# Editing a nanobody against a WXG100 family protein

The target was a WXG100 family type VII secretion target protein from Planctomycetota.

Target sequence: MAFNLGRVTDCENRLQRDFVEFARLWSDVRETWQDERRAKFEQENLTSLGPSLNRFSAALRDFSDAVRKAERALDDEMTGNKSD

Starting nanobody, numbered sequentially along the chain: QVQLVESGGGVVQTGDSLMLSCTVSGHTSSIDAIGWFRQTPRKQREFVAAIIVPIGFLIYGNSVKGRFTVSRDNAKNMVYLRMNSLKPEDTAVYFCAVDVGGNFEAFFGGEADYWGQGTQVTVSS

A model of the two together, with the target as the first chain:
């Protein structure tokens, strides 16, 4: 039996796609809003967004690795415990 | 106009680490993405890593995830690629690249607005 990591991957891909789209929309805002207030808004509200997403993606990778290790351990137990 | 100059390439052994630098100058306020690509003589240019500048989001090519880290230092106008656990397959000319148009999918596909001259990385067995 196996956990369906494909659904986790799908969710991660959708999240990445949405934040890239947000970045594109924000790029349009930056074209017309170019003063110190825009820079302060970014500093206070947006500069942590990317790092948070990067940490989340790393955590999902770690989760997927842990699931694969657990599945290998179960497979080994079920097959390696067969005796004469 | 944006000017890009890579440095830090060299010859290293399998398993080594190396850090590449890209000096960014010119009209940098319009940059929407900045990142790294690599090219071997036999293959198409491959996306390695990038920073989506408006939100600071980092995107990596599948072959380098977990091994490479992209970062930048705005005060010095520098972008870095830290490469760990290097393999012979990582041997390539590495290019710094910039997108100013916000077309991130085209950028990931290798359609950048500005390119550096490249720096060679060679990983020996």
């Amino acid at each position: 039996m196996a956990f369906n990591l494909g659904r986790v991957t799908d969710c991660e891909n959708r999240l990445q796609r949405d934040f890239v789209e947000f970045a594109r929309l924000w790029s349009d805002v930056r074209e017309t809003w170019q003063d110190e207030r825009r820079a302060k808004f970014e500093q206070e509200n947006l500069t942590s967004l990317g790092p948070s997403l990067n940490r989340f993606s790393a955590a999902l990778r770690d989760f997927s690795d842990a699931v694969r290790k657990a599945e290998r351990a179960l497979d080994d137990e079920m097959t390696g415990n067969k005796s004469d | 106009q944006v000017q890009l100059v890579e440095s830090g390439g060299g010859v290293v052994q399998t398993g080594d680490s190396l850090m590449l630098s890209c000096t960014v100058s010119g009209h940098t306020s319009s940059i929407d993405a900045i990142g790294w690509f690599r090219q071997t003589p036999r293959k198409q240019r491959e996306f390695v890593a990038a920073i989506i500048v408006p939100i600071g989001f980092l995107i990596y090519g599948n072959s380098v995830k977990g091994r490479f880290t992209v970062s930048r230092d705005n005060a010095k106008n520098m972008v870095y690629l830290r490469m760990n656990s290097l393999k012979p397959e990582d041997t390539a000319v590495y290019f710094c690249a910039v997108d100013v148009g916000g077309n991130f999918e085209a950028f990931f596909g290798g359609e950048a607005d500005y390119w550096g001259q490249g720096t060679q990385v060679t990983v020996s067995s």

All structures and effects on binding described here were predicted by computation, and none was measured.

## Trial 1

The binder's aspartate 32 was changed to leucine and glycine 56 to asparagine. Asp32, in CDR1, had hydrogen-bonded to target Ser27, while Gly56, in CDR2, had only grazed target Gly50, Pro51 and Asn54.

Predicted affinity was much higher, and this variant became the current lead. Leu32 replaced binder Pro54 against target Arg30, and Asn56 rested on target Thr47 and Pro51. Added packing probably helped, although neither edit was tested alone.

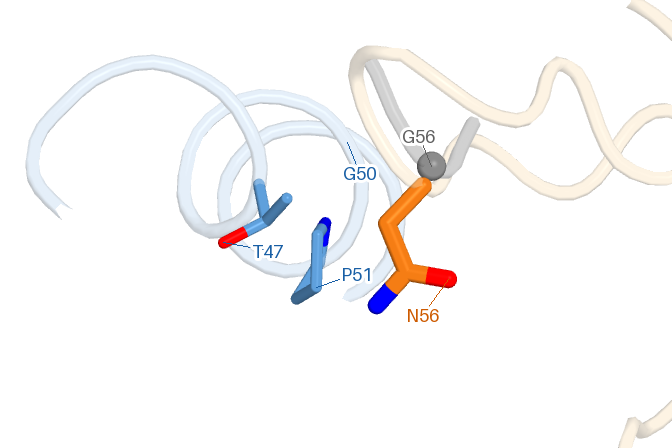
Glycine 56 to asparagine, with the old residue in gray, the new in orange and target Thr47, Gly50 and Pro51 in blue. Here and below, any dashes link polar atoms that lie close in one sampled model; the text follows the consensus of the predictions, so the two can differ.

## Trial 2

This trial changed phenylalanine 57 to leucine and, in CDR3, phenylalanine 108 to proline. Phe57 had covered target Gln16, Val20, Gly50, Leu53 and Asn54, sharing Val20 with Phe108.

Predicted affinity was essentially unchanged, so the current lead stayed. Leu57 kept only target Gly50 and Leu53, and Pro108 made no lasting contact. A new salt bridge between binder Glu105 and target Arg24 may have offset the losses.

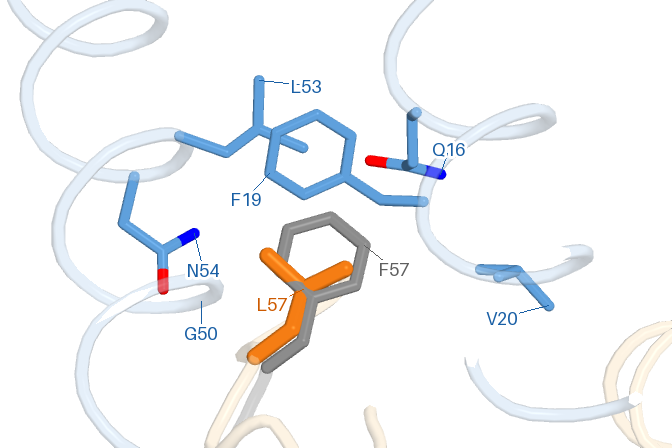
Phenylalanine 57 to leucine, beside target Gln16, Val20, Gly50, Leu53 and Asn54.

## Trial 3

Asparagine 56 to phenylalanine was paired with phenylalanine 57 to serine. Asn56 had touched target Thr47 and Pro51, and Phe57 had bridged the target helices bearing Gln16 and Leu53.

The edits were expected to reduce affinity greatly and were dropped. No reliable binding arrangement emerged, leaving contacts unable to explain the result, though serine plausibly offered too little nonpolar surface.

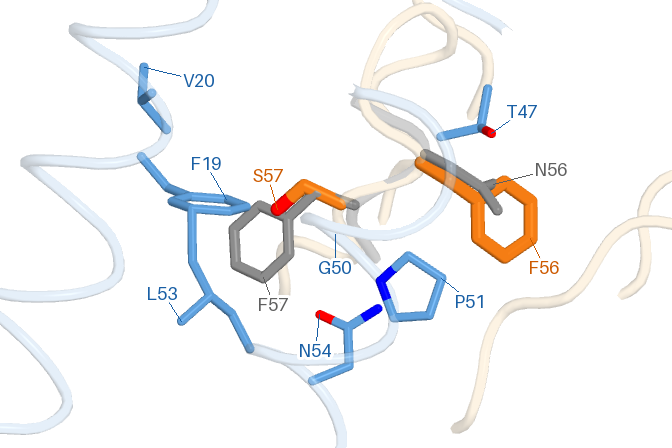
Asparagine 56 to phenylalanine and phenylalanine 57 to serine, near target Val20, Thr47, Pro51 and Leu53.

## Trial 4

Isoleucine 55 was changed to leucine and the bridging phenylalanine 57 to tryptophan. Ile55 had nestled among target Phe19, Phe22, Ala23 and Leu49, its backbone hydrogen-bonded to that of Gly50.

Predicted affinity was lower, and the current lead remained. The binder shifted, with Trp57 occupying Ile55's former site and Leu55 moving toward target Trp26, Glu42 and Leu46. The larger ring may have forced this rearrangement, which also separated binder Leu32 from target Arg30.

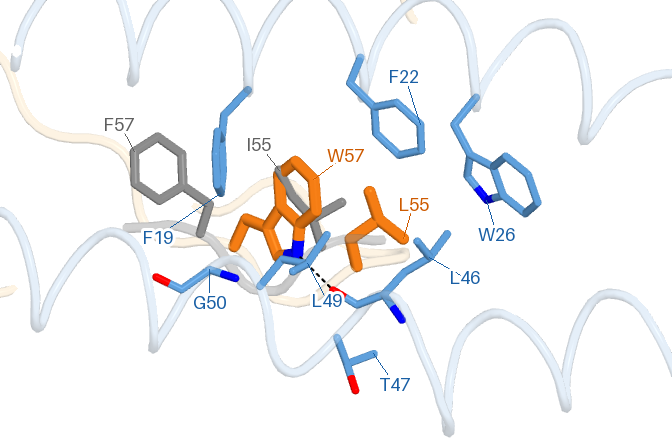
Isoleucine 55 to leucine and phenylalanine 57 to tryptophan, among target Phe19, Phe22, Trp26, Leu46 and Leu49.

## Trial 5

The next edits were isoleucine 55 to threonine and phenylalanine 104 to glutamate. Ile55 had occupied the hydrophobic patch around target Phe19, and Phe104 had lain across target Val20, Ala23 and Arg24.

This pair was expected to hurt badly and was discarded. Thr55 stayed in the patch, while Glu104 kept only target Val20. Placing a hydroxyl and a charge against nonpolar surface was probably costly.

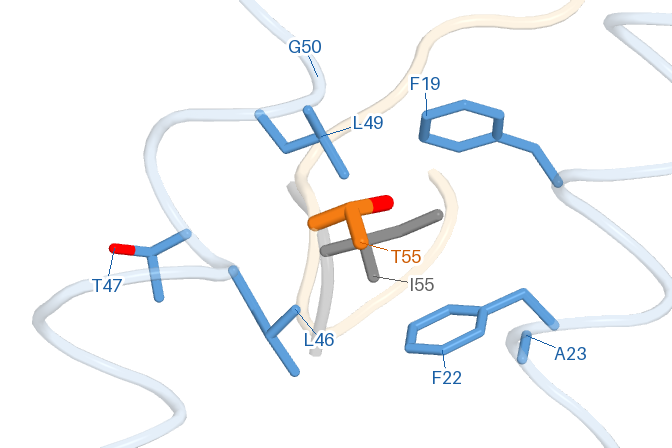
Isoleucine 55 to threonine, with target Phe19, Phe22, Leu46, Leu49 and Gly50.

## Trial 6

Isoleucine 52 to asparagine accompanied asparagine 56 to aspartate. Ile52 had brushed target Ala23, and Asn56 had rested on target Thr47 and Pro51.

With predicted affinity far lower, neither edit was kept. Asn52 remained peripheral, while Asp56 exchanged its packing for a backbone hydrogen bond to target Asn54. Binder Leu32, Pro54 and Ile55 also lost contacts, suggesting that the more polar loop sat less snugly.

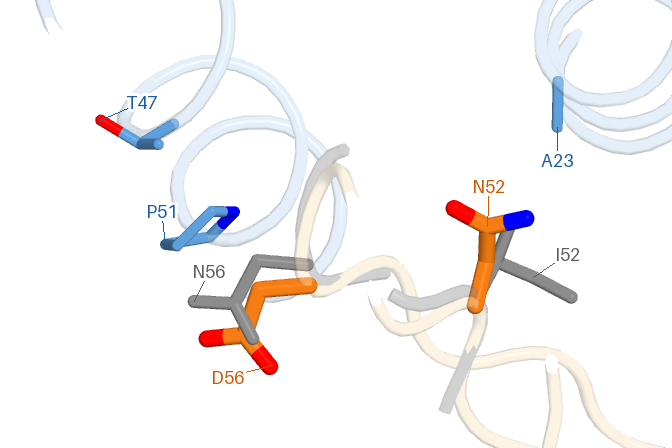
Isoleucine 52 to asparagine and asparagine 56 to aspartate, near target Ala23, Thr47 and Pro51.

## Trial 7

Isoleucine 55 was changed to serine and phenylalanine 57 to threonine. Together the original residues had covered nonpolar surface including target Phe19, Phe22, Leu49 and Leu53.

A large reduction in affinity was predicted, so the current lead stood. The variant could not be placed confidently on the target, perhaps because small polar side chains could not anchor CDR2.

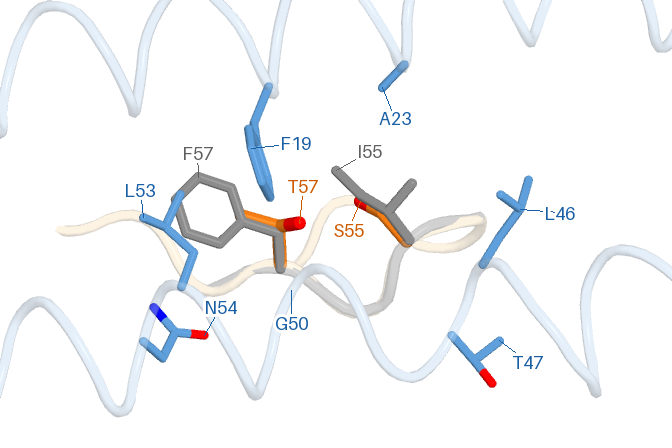
Isoleucine 55 to serine and phenylalanine 57 to threonine, overlaid on the current lead's pose beside target Phe19, Ala23, Gly50 and Leu53.

## Trial 8

This trial changed leucine 32 to phenylalanine and glycine 102 to isoleucine. Leu32 had leaned on target Arg30, and Gly102 had skimmed target Arg24 and Ser27.

Predicted affinity was much lower, and the variant was set aside. Phe32 reached target Ala23, Ser27 and Arg30, while Ile102 grazed target Glu31. These contacts did not explain the loss; possibly CDR3 needed glycine's flexibility.

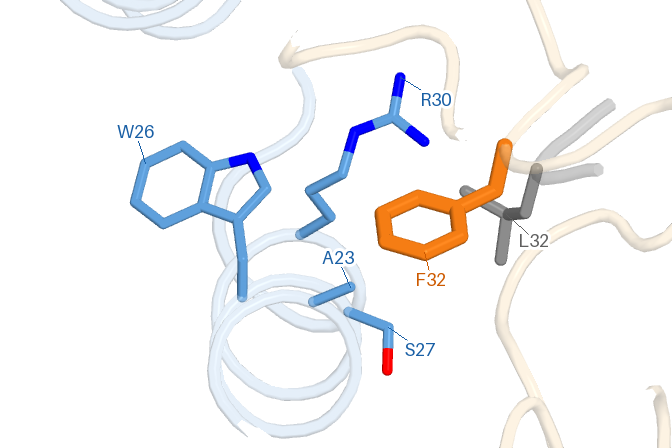
Leucine 32 to phenylalanine, facing target Ala23, Trp26, Ser27 and Arg30.

## Trial 9

Isoleucine 55 to tryptophan was combined with asparagine 56 to threonine. Ile55 had sat in the target's Phe19 patch, and Asn56 against target Thr47 and Pro51.

The combination was expected to reduce affinity sharply and was not retained. The modelled complex was too uncertain to interpret, although tryptophan may have been too bulky for isoleucine's site.

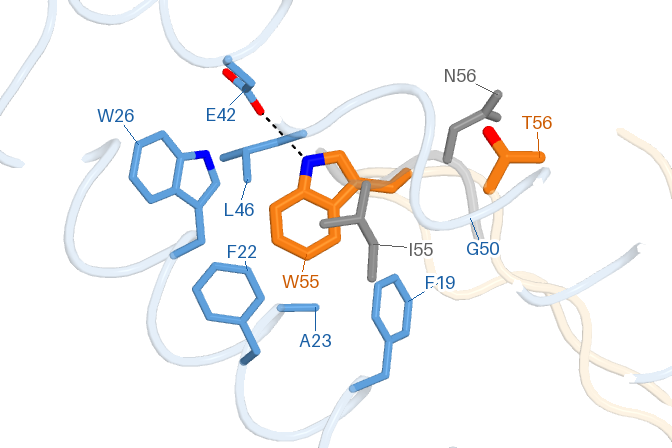
Isoleucine 55 to tryptophan and asparagine 56 to threonine, with target Phe19, Phe22, Trp26 and Leu46.

## Trial 10

Proline 54 was changed to phenylalanine and phenylalanine 57 to tyrosine. Pro54 had touched target Trp26, and Phe57 had stretched from target Gln16 and Val20 to Leu53 and Asn54.

The edits were expected to enhance affinity, and both entered the current lead. Phe54 covered target Ala23, Trp26 and Arg30, while Tyr57 traded target Val20 for Phe19. Binder Ile55 left target Phe22 and Leu49 for Leu46. Broader aromatic packing probably helped, though the edits' contributions could not be separated.

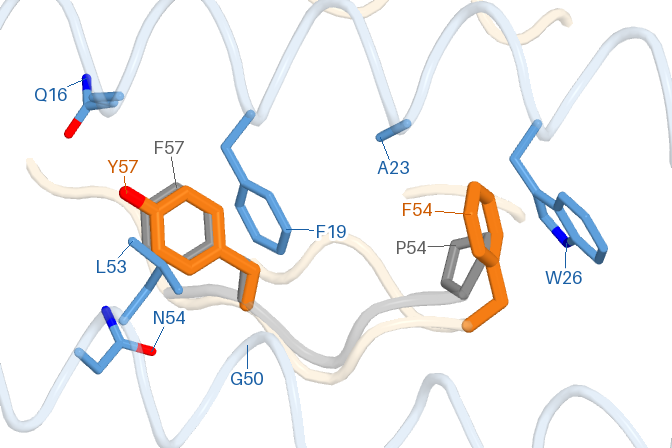
Proline 54 to phenylalanine and phenylalanine 57 to tyrosine, against target Gln16, Phe19, Ala23, Trp26 and Leu53.

## Trial 11

Isoleucine 52 to methionine came with glutamate 105 to leucine. In the current lead, these residues had contacted target Ala23 and Val20, respectively.

Predicted affinity fell steeply, and both edits were dropped. The binder shifted, leaving Met52 in marginal contact and Leu105 without a steady partner. The original residues may have helped position the loops, something extra hydrophobicity did not replace.

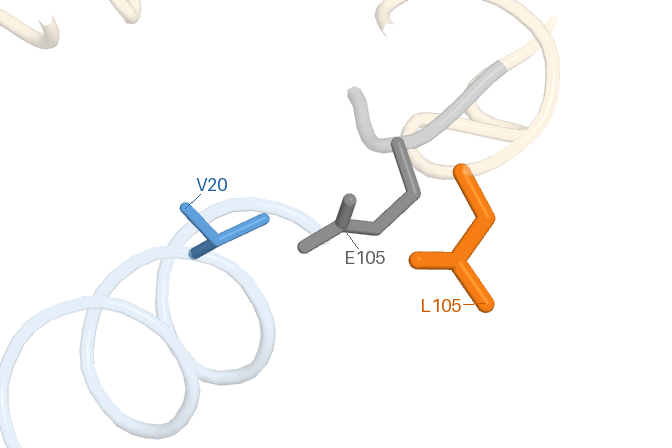
Glutamate 105 to leucine, near target Val20.

## Trial 12

The edits were phenylalanine 54 to serine and asparagine 56 to glycine. Phe54 had lain on target Ala23, Trp26 and Arg30, and Asn56 on target Pro51.

Together they were expected to hurt, so the current lead was kept. Both replacements made only glancing contacts, probably being too small to fill the vacated space.

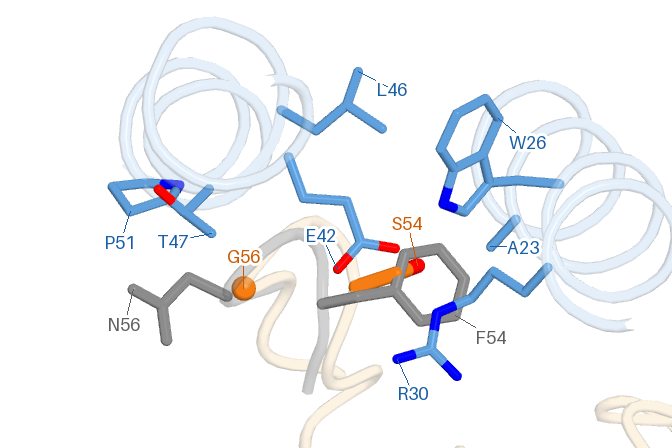
Phenylalanine 54 to serine and asparagine 56 to glycine, beside target Ala23, Trp26, Arg30 and Pro51.

## Trial 13

Isoleucine 55 to valine was paired with isoleucine 59 to valine. Ile55 had touched target Phe19 and Leu46 and hydrogen-bonded to Gly50, whereas Ile59 had scarcely reached target Gln16 and Val20.

Predicted affinity was higher, making this the current lead. Val55 retained target Phe19 and the backbone bond, Val59 stayed peripheral, and binder Ile52 gained target Val20. The contacts offered no clear explanation, but shorter nonpolar side chains may have let CDR2 settle better.

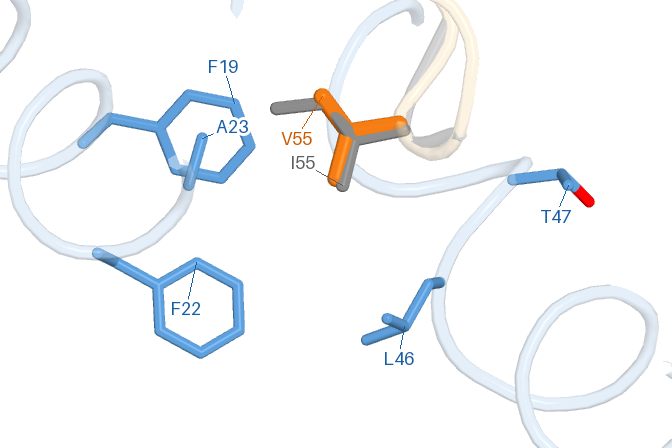
Isoleucine 55 to valine, among target Phe19, Phe22, Ala23 and Leu46.

## Trial 14

Asparagine 56 was changed to tyrosine and phenylalanine 104 to methionine. Asn56 had touched target Pro51 and hydrogen-bonded to the backbone of Thr47; Phe104 had rested on target Ala23 and Arg24.

The variant had lower predicted affinity and was discarded. Both replacements kept those neighbours, but the bond to Thr47 disappeared, as did that between binder Val55 and target Gly50. New backbone bonds to target Gln16 and Asn54 apparently did not compensate.

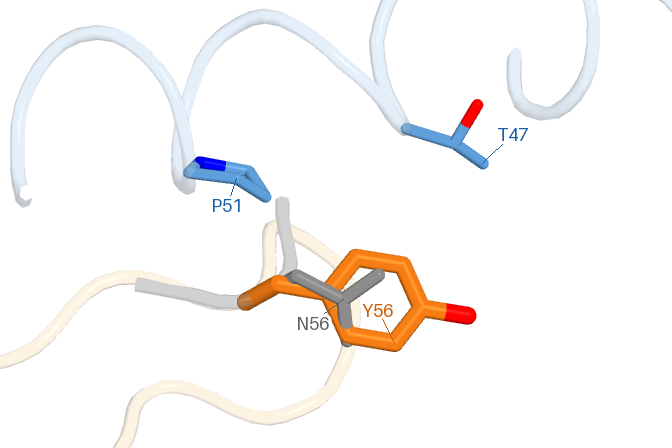
Asparagine 56 to tyrosine, beside target Thr47 and Pro51.

## Trial 15

This trial changed phenylalanine 104 to valine and phenylalanine 108 to alanine. Phe104 had covered target Ala23 and Arg24, and Phe108 target Val20.

The edits were expected to hurt severely and were not carried forward. Val104 hardly reached the helix and Ala108 made no persistent contact, suggesting that CDR3 needed some bulk to engage this surface.

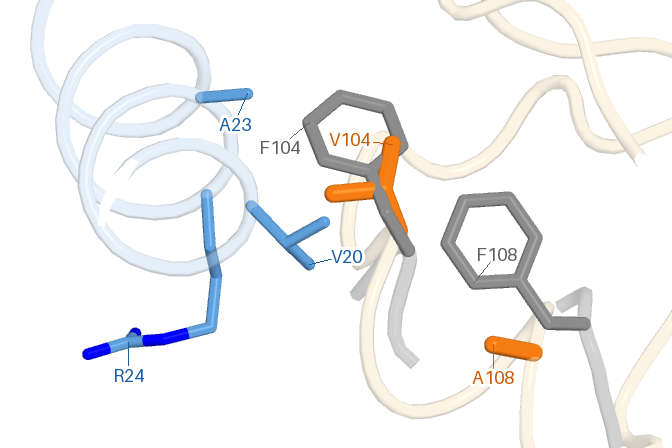
Phenylalanine 104 to valine and phenylalanine 108 to alanine, facing target Val20, Ala23 and Arg24.

## Trial 16

Phenylalanine 54 to asparagine was combined with leucine 58 to serine. Phe54 had spanned target Ala23, Trp26, Ser27 and Arg30, while Leu58 had met target Asn54 through packing and a backbone hydrogen bond.

Predicted affinity was lower, leaving the current lead in place. The binder's new asparagine kept only target Arg30, and Ser58 only the backbone bond. Lost nonpolar packing was the likely cause.

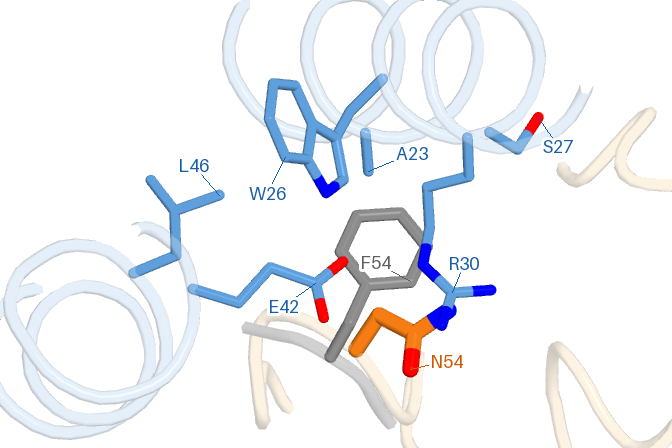
Phenylalanine 54 to asparagine, with target Ala23, Trp26, Ser27 and Arg30.

## What the predictions favored

The best design arose in trial 13 and had much higher predicted affinity than the start. Its edited residues were Leu32, Phe54, Val55, Asn56, Tyr57 and Val59.

Final sequence: QVQLVESGGGVVQTGDSLMLSCTVSGHTSSILAIGWFRQTPRKQREFVAAIIVFVNYLVYGNSVKGRFTVSRDNAKNMVYLRMNSLKPEDTAVYFCAVDVGGNFEAFFGGEADYWGQGTQVTVSS

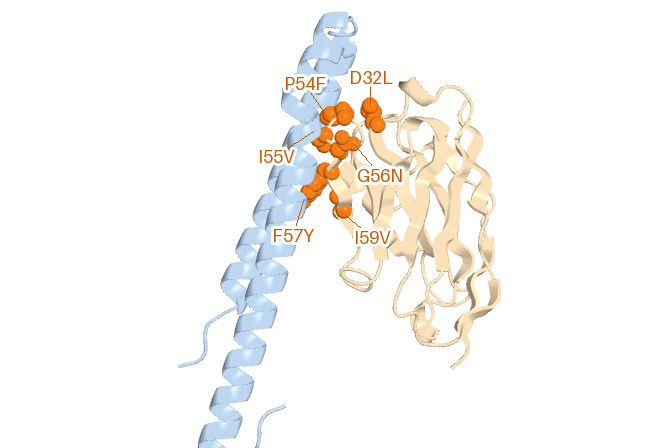
The final complex, with the target in pale blue, the binder in pale orange and side chains differing from the start as orange spheres.

CDR2 carried most of the confidently modelled interface. The predictions favored an aromatic ring at binder position 54 against target Trp26 and Arg30, a compact, beta-branched nonpolar residue at 55 against target Phe19, and asparagine at 56 beside target Thr47 and Pro51. Tyrosine at 57 bridged the helices and hydrogen-bonded to target Gln16, while the backbones of Val55 and Leu58 bonded to target Gly50 and Asn54. Around this core, binder Leu32 met target Arg30, and binder Ile52, Phe104, Glu105 and Phe108 covered the target helix from Val20 to Arg24.

Because edits came in pairs, these preferences remained inferences. The predictions argued against polar or bulky residues at binder position 55, small polar residues at 54 or 57, tryptophan at 57, and replacing Ile52, Asn56, Gly102 or Phe104. They favored nonpolar side chains sized to their sites, with the hydrogen bonds of CDR2 preserved.